# Reading an Antibody Interface with a DUF1488 Protein

The target is a DUF1488 domain-containing protein from Burkholderiales, and the binder is an antibody Fv. All structures here are predictions, and changes in binding come from computational assessment of those interfaces rather than from experiment.

Target sequence: MMAIHFPRRPGVYTINTTVAFPAQLNGFDVICEIAVEAPQDHFGASSASGPNLVAAFEANRAMIEVIAREKLPQRAPAGRCVLESADF

Starting design: VH: QVQLQESGPGLVKPSETLSLTCTVSGYSITIEYAWNWIRQPFGKGLEWMGYINYLGLILFNPSLKNRVTISRDTSKNQFSLKLSSVTAADTAVYYCARATLYGILDYWGQGTTVTVSS VL: DIQMTQSPSSLSASVGDRVTITCRASQDLDGNLNWYQQKPGKAPKLLIYYADSLESGVPSRFSGSGSGTDYTFTISSLQPEDIATYFCQQSPDLPTTFGGGTKLEIK

Modelled complex:
């Protein structure tokens, strides 16, 4: 059993045009990112502006964290957990 | 030791294309970070022009996107700026700079002055 | 675009003085604001990131604070080598934008 926790810190728009949010896997910090196309494709973001993407992320964060929880064990060893539209 | 160095012509005629190259040493531009172009008219504020990130994603300042091209040559560890149809308003010091994941500009080149003049 | 209003545009102070510079953003930055020092004829240098985190090697007399739309940069005891122009930058939204700068001079 892996201990996965998502701290309640606001999402942050990145140079990868993703929204980054924190996670912890067995107490170790991991950065999760959700790619811009996933909020646009699945969560109603109308543009790629940072504020719009963060708003779409925060409004749908519970669902996004469910998917991130599923993907973290496989992706975290590379140091990043990036979610893309195909993961939804 | 990461270092960035701008190079290119210091004088460009109106209506022509400004072309600059940033050479990066001590770090590969394909590993991480965004690789930015920022300009500063003499005695004035800073204006972000655009970047190419380590994945090859290119973004421009919307106010300049019709005139700006950014590219890279990964074999030379260089990234480049072209600004078309220049006018005297494009006279500035041009910097290349590295941005972290969150857009923090932690390393800058020394800057190169480009003057647009007949 | 997020507009950054920086004040004052210039400031003259004596060695040992406390110096305060402010930036106001046109929208909430959630602490995503950075401060840079630009000495005459030089490129900007990062001093503070995330509103209040000191970059490695930066003297402790420099500090930052603020949240939301209002941010403050402070030099606790001004030194002669602090002659520079100081800029704030909002980092997460594109285009990234800068304050107009504060030119700091020693009396």
């Amino acid at each position: 059993m892996m201990a996965i926790h998502f701290p309640r810190r606001p999402g942050v728009y990145t140079i990868n045009t993703t929204v980054a949010f924190p996670a912890q896997l067995n107490g170790f910090d991991v950065i999760c990112e959700i790619a811009v196309e996933a909020p646009q494709d699945h969560f109603g973001a109308s543009s790629a502006s940072g504020p719009n993407l963060v708003a779409a992320f925060e409004a749908n964060r519970a669902m996004i964290e469910v998917i991130a929880r599923e993907k973290l064990p496989q992706r975290a060893p590379a140091g990043r957990c990036v979610l893309e539209s195909a993961d939804f | 030791q990461v270092q960035l160095q701008e190079s290119g012509p210091g004088l460009v005629k109106p209506s022509e294309t400004l072309s600059l190259t940033c050479t990066v040493s001590g770090y590969s531009i394909t590993i991480e970070y965004a690789w930015n172009w920022i300009r500063q008219p003499f005695g004035k504020g800073l204006e972000w022009m655009g970047y190419i990130n380590y994945l090859g994603l290119i973004l421009f300042n919307p106010s300049l996107k019709n005139r700006v091209t950014i590219s890279r040559d990964t074999s030379k560890n260089q990234f480049s700026l072209k600004l078309s149809s220049v006018t005297a308003a494009d006279t500035a010091v041009y910097y290349c700079a590295r941005a972290t994941l969150y857009g923090i500009l932690d390393y800058w080149g020394q800057g190169t002055t480009v003057t647009v003049s007949s | 675009d997020i507009q950054m209003t920086q004040s004052p545009s210039s400031l003259s102070a004596s060695v040992g003085d406390r110096v305060t510079i402010t930036c106001r953003a046109s929208q909430d930055l959630d602490g995503n604001l950075n401060w840079y020092q630009q000495k005459p004829g030089k490129a900007p240098k990062l001093l503070i990131y995330y509103a209040d985190s000191l970059e490695s090697g930066v003297p402790s007399r420099f500090s930052g604070s603020g949240s939301g739309t209002d941010y403050t940069f402070t030099i606790s005891s001004l030194q002669p080598e602090d002659i520079a122009t100081y800029f704030c930058q909002q980092s997460p939204d594109l285009p990234t934008t800068f304050g107009g700068g504060t030119k700091l001079e020693i009396k």

Numbering runs sequentially along each chain, and binder residues are labelled VH or VL.

The starting design sits across a strand of the target, Val12 to Thr14, and the following loop, Ile15 and Asn16. VH Ala34 packs against Ile15, while CDR-H2 hydrogen-bonds to this loop through VH Tyr51, Asn53 and Tyr54. From CDR-H3, VH Leu101 and Tyr102 lie against the target's strands. At the flank, VL Asp30, Asp93 and Leu94 meet target Pro10, Pro51 and Tyr13, respectively.

Each step modifies the incumbent, the best design so far, and is compared with it.

## 1. VH Y54V and VL Q27M

The pair scores below the incumbent. VH Tyr54 packs on target Asn16 and hydrogen-bonds to Asn16 and Arg80, whereas VL Gln27 only grazes target Pro51. The variant cannot be placed reliably. Valine's lack of a hydroxyl is a plausible cause, but the two substitutions are not separated.

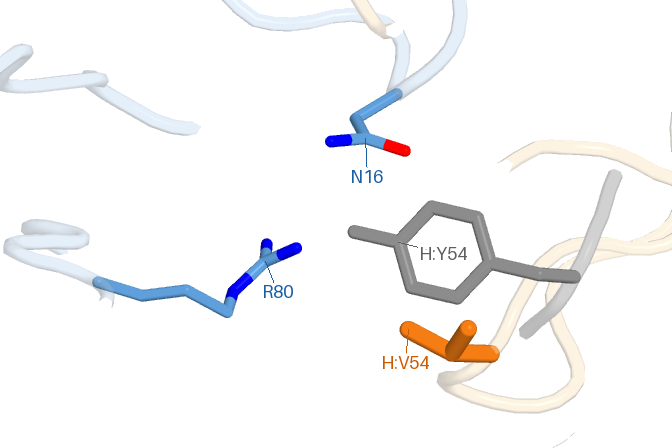
VH Y54V near target Asn16 and Arg80, with the old side chain gray, the new one orange and target residues blue. Each close-up shows one of several predicted models, with close polar atoms joined by dashes; the description keeps to bonds found in a majority of the models.

## 2. VH Y54L

Predicted binding is much weaker, and no dependable pose emerges. Leucine is hydrophobic but has neither ring nor hydroxyl. This single substitution suggests that target Asn16 and Arg80 need tyrosine's reach and polar tip.

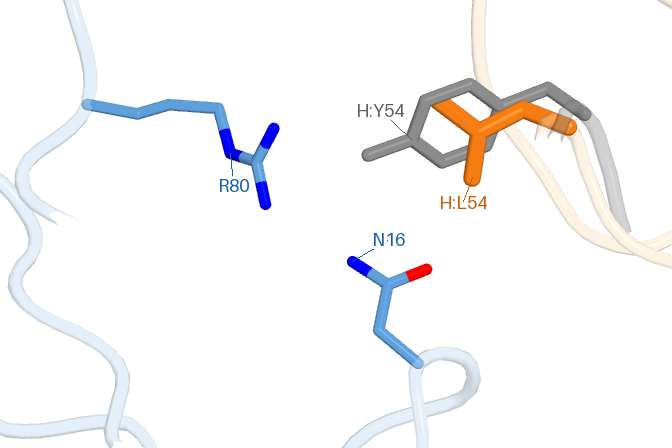
VH Y54L, overlaid on the earlier pose, near target Asn16 and Arg80.

## 3. VH Y51I

Predicted affinity decreases. VH Tyr51 both packs against target Ile15 and hydrogen-bonds to its backbone. The variant's pose is uncertain, but isoleucine's side chain cannot make that bond, which may explain the loss.

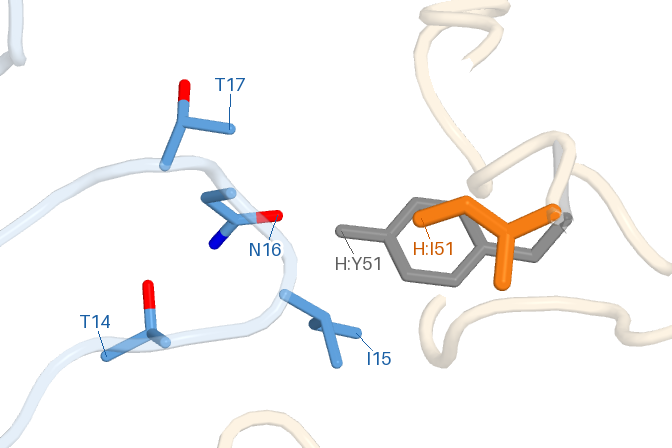
VH Y51I, overlaid on the earlier pose, beside target Thr14 to Thr17.

## 4. VH Y54T and VH L101W

This variant underperforms badly in silico and has no trustworthy pose. VH Leu101 rests on target Thr14 and Ile31 and shares a backbone hydrogen bond with Ile15. Tryptophan may crowd that space, and threonine is probably too short to replace VH Tyr54. Either could be responsible.

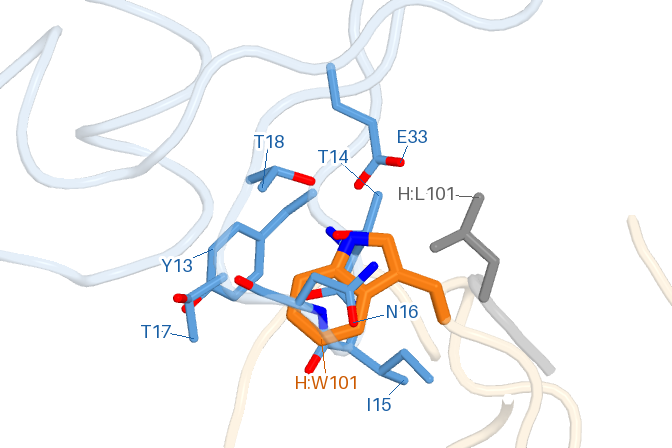
VH L101W, overlaid on the earlier pose, among target Tyr13 to Thr18 and Glu33.

## 5. VL N32Q

Predicted affinity increases, and this becomes the incumbent. Glutamine extends the CDR-L1 amide by one methylene, yet like asparagine it only brushes target Val12. VL Asp30 even loses its packing on target Pro10, so the contacts do not explain the gain.

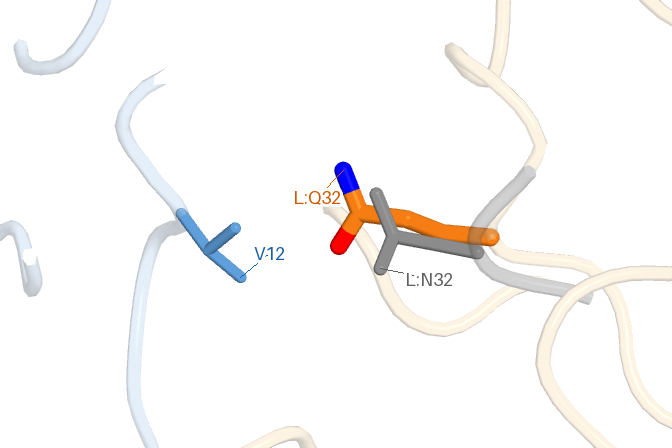
VL N32Q beside target Val12.

## 6. VH Y102L and VL L94Y

The result is a far poorer predicted binder. In the incumbent, VH Tyr102 covers target Val12 and Thr14, and VL Leu94 lies against target Tyr13. One site loses a broad ring and the other must accommodate one. With no reliable pose, we cannot tell which matters more.

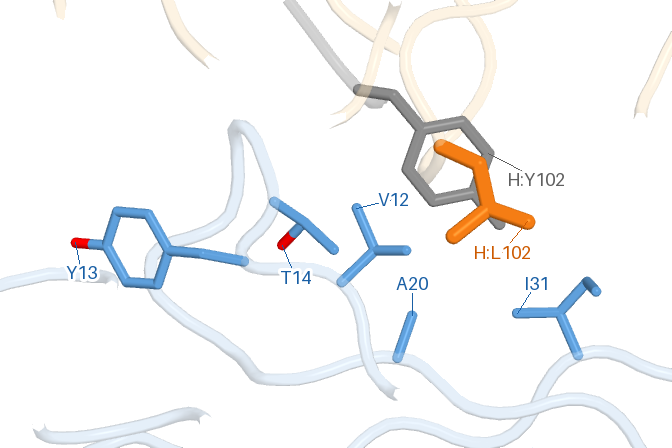
VH Y102L near target Val12, Tyr13, Thr14, Ala20 and Ile31.

## 7. VH L101N

Predicted affinity decreases sharply, and the pose becomes uncertain. Asparagine is close to leucine in size but polar, so it probably makes a poor partner for target Ile31 and the methyl group of Thr14.

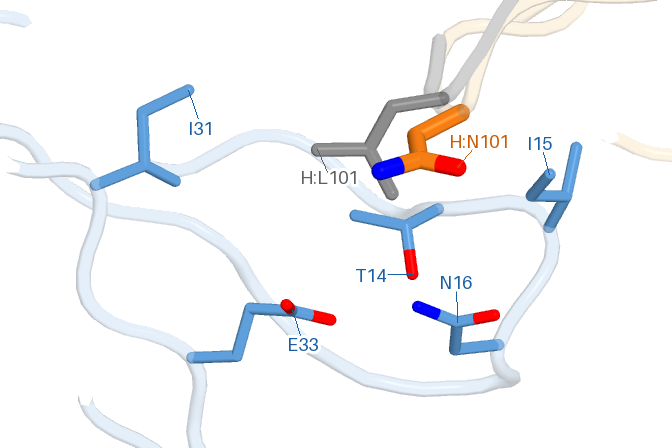
VH L101N, overlaid on the earlier pose, near target Thr14, Ile15, Asn16, Ile31 and Glu33.

## 8. VH Y33W and VH T100S

Together these score far below the incumbent. Both positions make only glancing contact with target Ile15, before and after, and VH Leu101 actually gains packing on Ile15. The contacts leave the drop unexplained, although a larger ring or a missing methyl could disturb the binder's own loops.

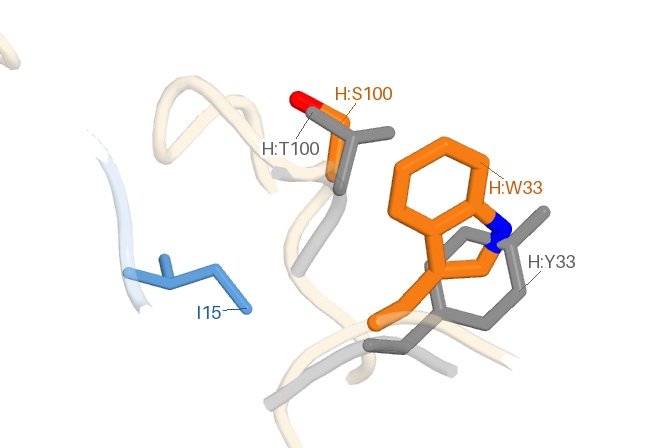
VH Y33W and VH T100S beside target Ile15.

## 9. VH L55H

Predicted binding is essentially unchanged, so the incumbent stays. Leucine skims target Asn16 and Arg80, and histidine skims only Asn16. VL Asp30 regains target Pro10 without evident benefit. This peripheral CDR-H2 position appears to tolerate a more polar side chain.

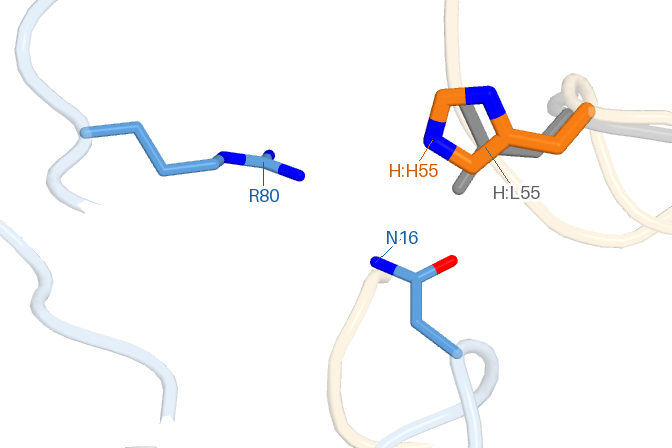
VH L55H near target Asn16 and Arg80.

## 10. VL L94R

Arginine outperforms leucine in silico and is carried forward. It preserves the packing on target Tyr13 and adds hydrogen bonds to the backbone of Tyr13 and Thr14. VH Leu57 also picks up packing on target Thr17. Arginine likely suits this strand because its long stem can lie against a ring while its tip donates to backbone carbonyls.

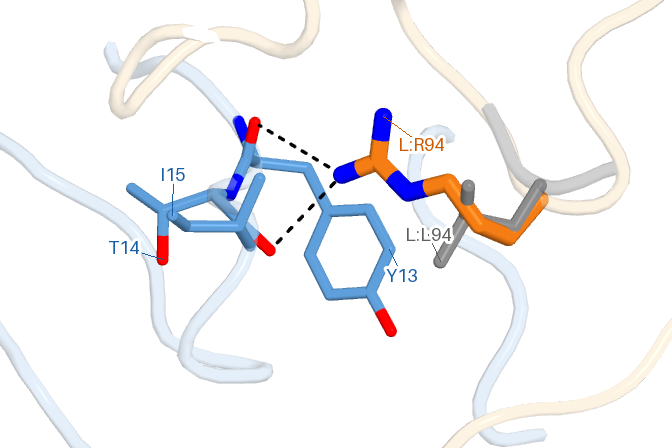
VL L94R beside target Tyr13, Thr14 and Ile15.

## 11. VH L57N and VL R94E

Predicted binding is far weaker, with no dependable pose. Glutamate cannot donate the hydrogen bonds that VL Arg94 makes to the target backbone. Asparagine also removes the hydrophobic surface that VH Leu57 presents to target Asn16 and Thr17. Both losses may contribute.

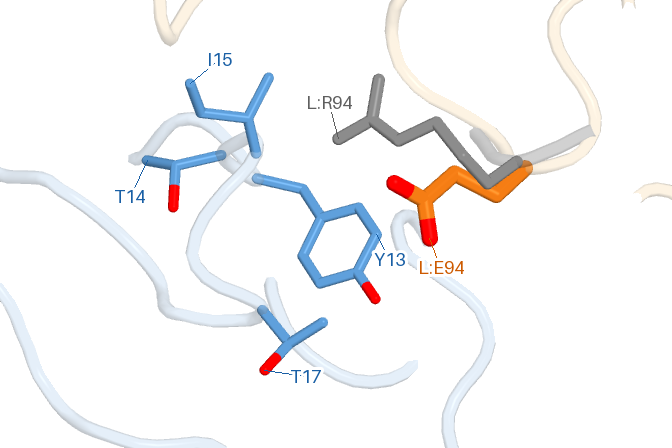
VL R94E, overlaid on the earlier pose, near target Tyr13, Thr14, Ile15 and Thr17.

## 12. VH Y33I and VH L101W

This combination scores well below the incumbent. VH Trp101 keeps the backbone bond to target Ile15 and packs on Ile15, Ile31, Glu33 and Arg80, but leaves Thr14. VH Ile33, like the tyrosine before it, hardly reaches Ile15. Broader contact evidently does not guarantee a better prediction, though the loss cannot be assigned to tryptophan alone.

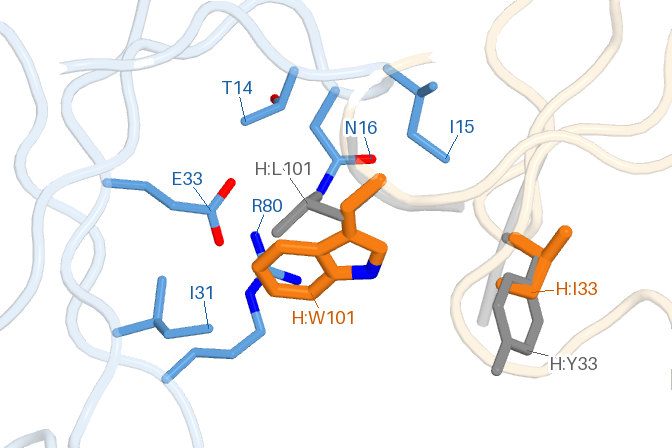
VH L101W and VH Y33I with target Thr14, Ile15, Asn16, Ile31, Glu33 and Arg80.

## 13. VH L55K and VH T100N

The pair yields a better predicted binder, and both substitutions enter the incumbent. Like their predecessors, VH Lys55 only grazes target Asn16 and VH Asn100 only grazes Ile15. The new contacts lie elsewhere: VH Glu32 forms a salt bridge with target Arg80, and VH Leu101 packs against the same arginine. The benefit may therefore be indirect, and neither substitution can take sole credit.

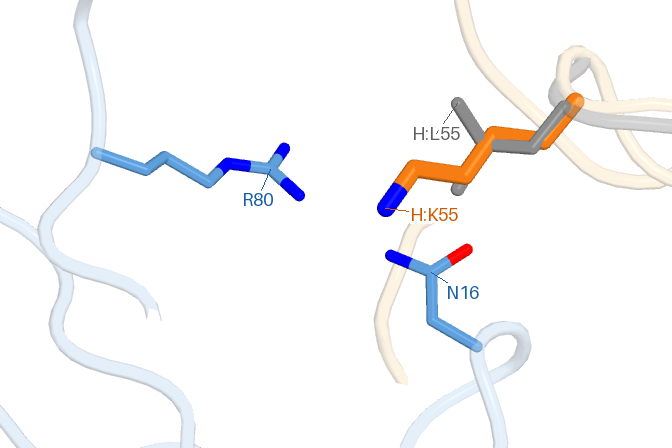
VH L55K near target Asn16 and Arg80.

## 14. VH Y51P

Predicted affinity decreases steeply. Proline holds no stable contact with the target, giving up both the packing on Ile15 and the bond to its backbone. It may also distort the binder's backbone. Like isoleucine in step 3, it lacks tyrosine's reach and hydroxyl.

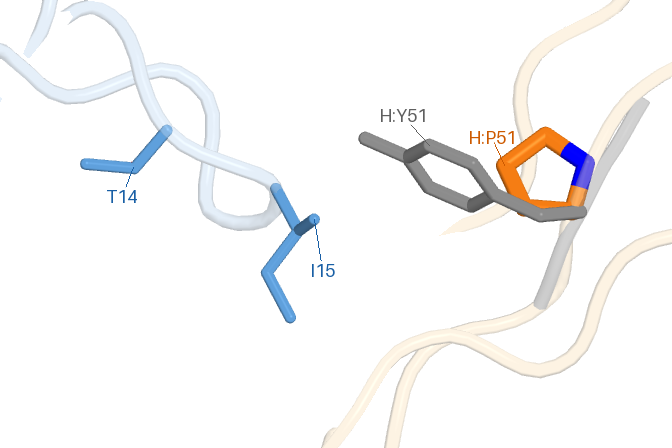
VH Y51P beside target Thr14 and Ile15.

## 15. VL D93S

Serine underperforms aspartate in silico. VL Asp93 hydrogen-bonds to the backbone of target Gly50 and packs on Pro51, both in a helix, while serine makes no lasting contact. The longer, charged side chain is probably better placed to accept a bond from a backbone NH there.

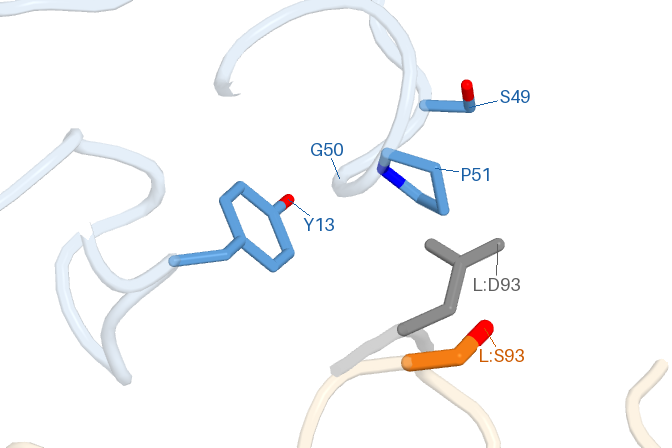
VL D93S near target Tyr13, Ser49, Gly50 and Pro51.

## 16. VH Y54T and VH L101T

Predicted binding is much weaker. VH Thr54 loses tyrosine's hold on target Ile15, Asn16 and Arg80, so a hydroxyl alone seems insufficient. VH Thr101 retains target Thr14 and the backbone bond to Ile15 but no longer reaches Ile31 or Arg80. Shortening probably costs something at both sites.

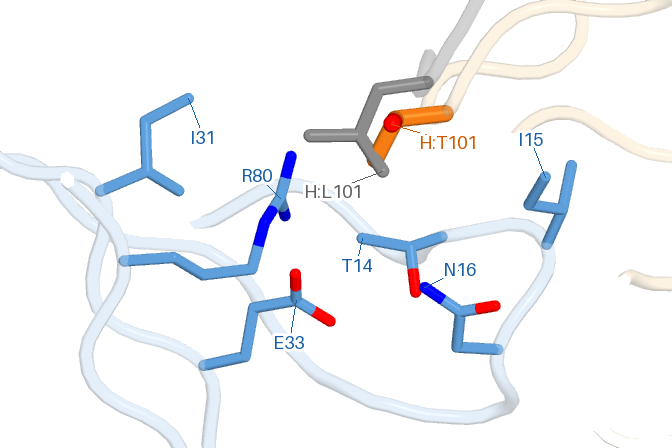
VH L101T with target Thr14, Ile15, Asn16, Ile31, Glu33 and Arg80.

## 17. VH L101N

On the current incumbent this substitution again scores below leucine, though less severely than in step 7. Asparagine keeps target Thr14 and the backbone bond to Ile15, and adds a hydrogen bond to Glu33. VH Lys55 and Tyr102 gain packing on target Asn16 and Thr14, respectively. These gains apparently fail to repay the lost packing on target Ile31 and Arg80.

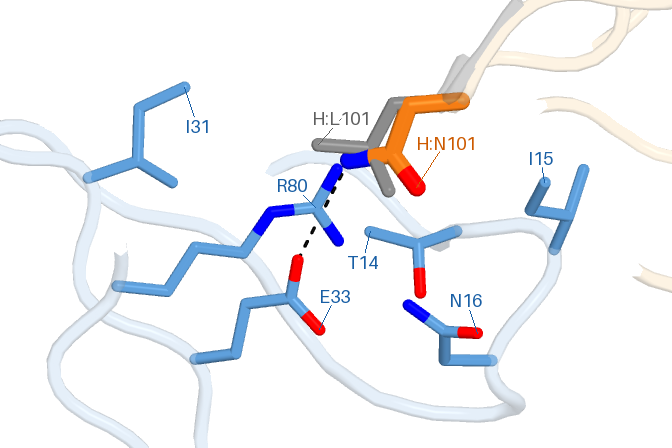
VH L101N with target Thr14, Ile15, Asn16, Ile31, Glu33 and Arg80.

## What the target asks of a binder

The best design comes from step 13 and carries VH L55K, VH T100N, VL N32Q and VL L94R. It scores far above the starting design, and its interface is predicted with confidence.

Final design: VH: QVQLQESGPGLVKPSETLSLTCTVSGYSITIEYAWNWIRQPFGKGLEWMGYINYKGLILFNPSLKNRVTISRDTSKNQFSLKLSSVTAADTAVYYCARANLYGILDYWGQGTTVTVSS VL: DIQMTQSPSSLSASVGDRVTITCRASQDLDGQLNWYQQKPGKAPKLLIYYADSLESGVPSRFSGSGSGTDYTFTISSLQPEDIATYFCQQSPDRPTTFGGGTKLEIK

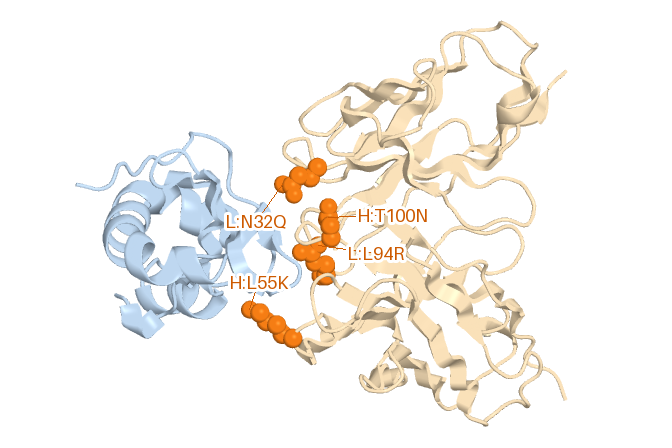
The final complex, with the target pale blue, the binder pale orange and side chains that differ from the start as orange spheres.

The predictions favor a binder that combines packing with hydrogen bonds along target Tyr13 to Asn16. Tyrosine is preferred at VH 51, against Ile15, and at VH 54, reaching Asn16 and Arg80. VH 101 favors a medium-sized hydrophobic residue, leucine, over Thr14 and Ile31. VL 94 favors arginine's long hydrogen-bond donor, and VL 93 favors aspartate at the target's helix.

VH Glu32, Ala34, Asn53, Leu57 and Tyr102 and VL Asp30 add modelled contacts, but none is tested alone. VL 32 and VH 55 have room for change, though light contact is no assurance of tolerance, as step 8 shows.

The predictions argue against shortening either CDR-H2 tyrosine, putting asparagine at VH 101 or trimming VL Asp93 to serine. Tryptophan or threonine at VH 101 and glutamate at VL 94 also warrant caution, although they appear only in paired substitutions.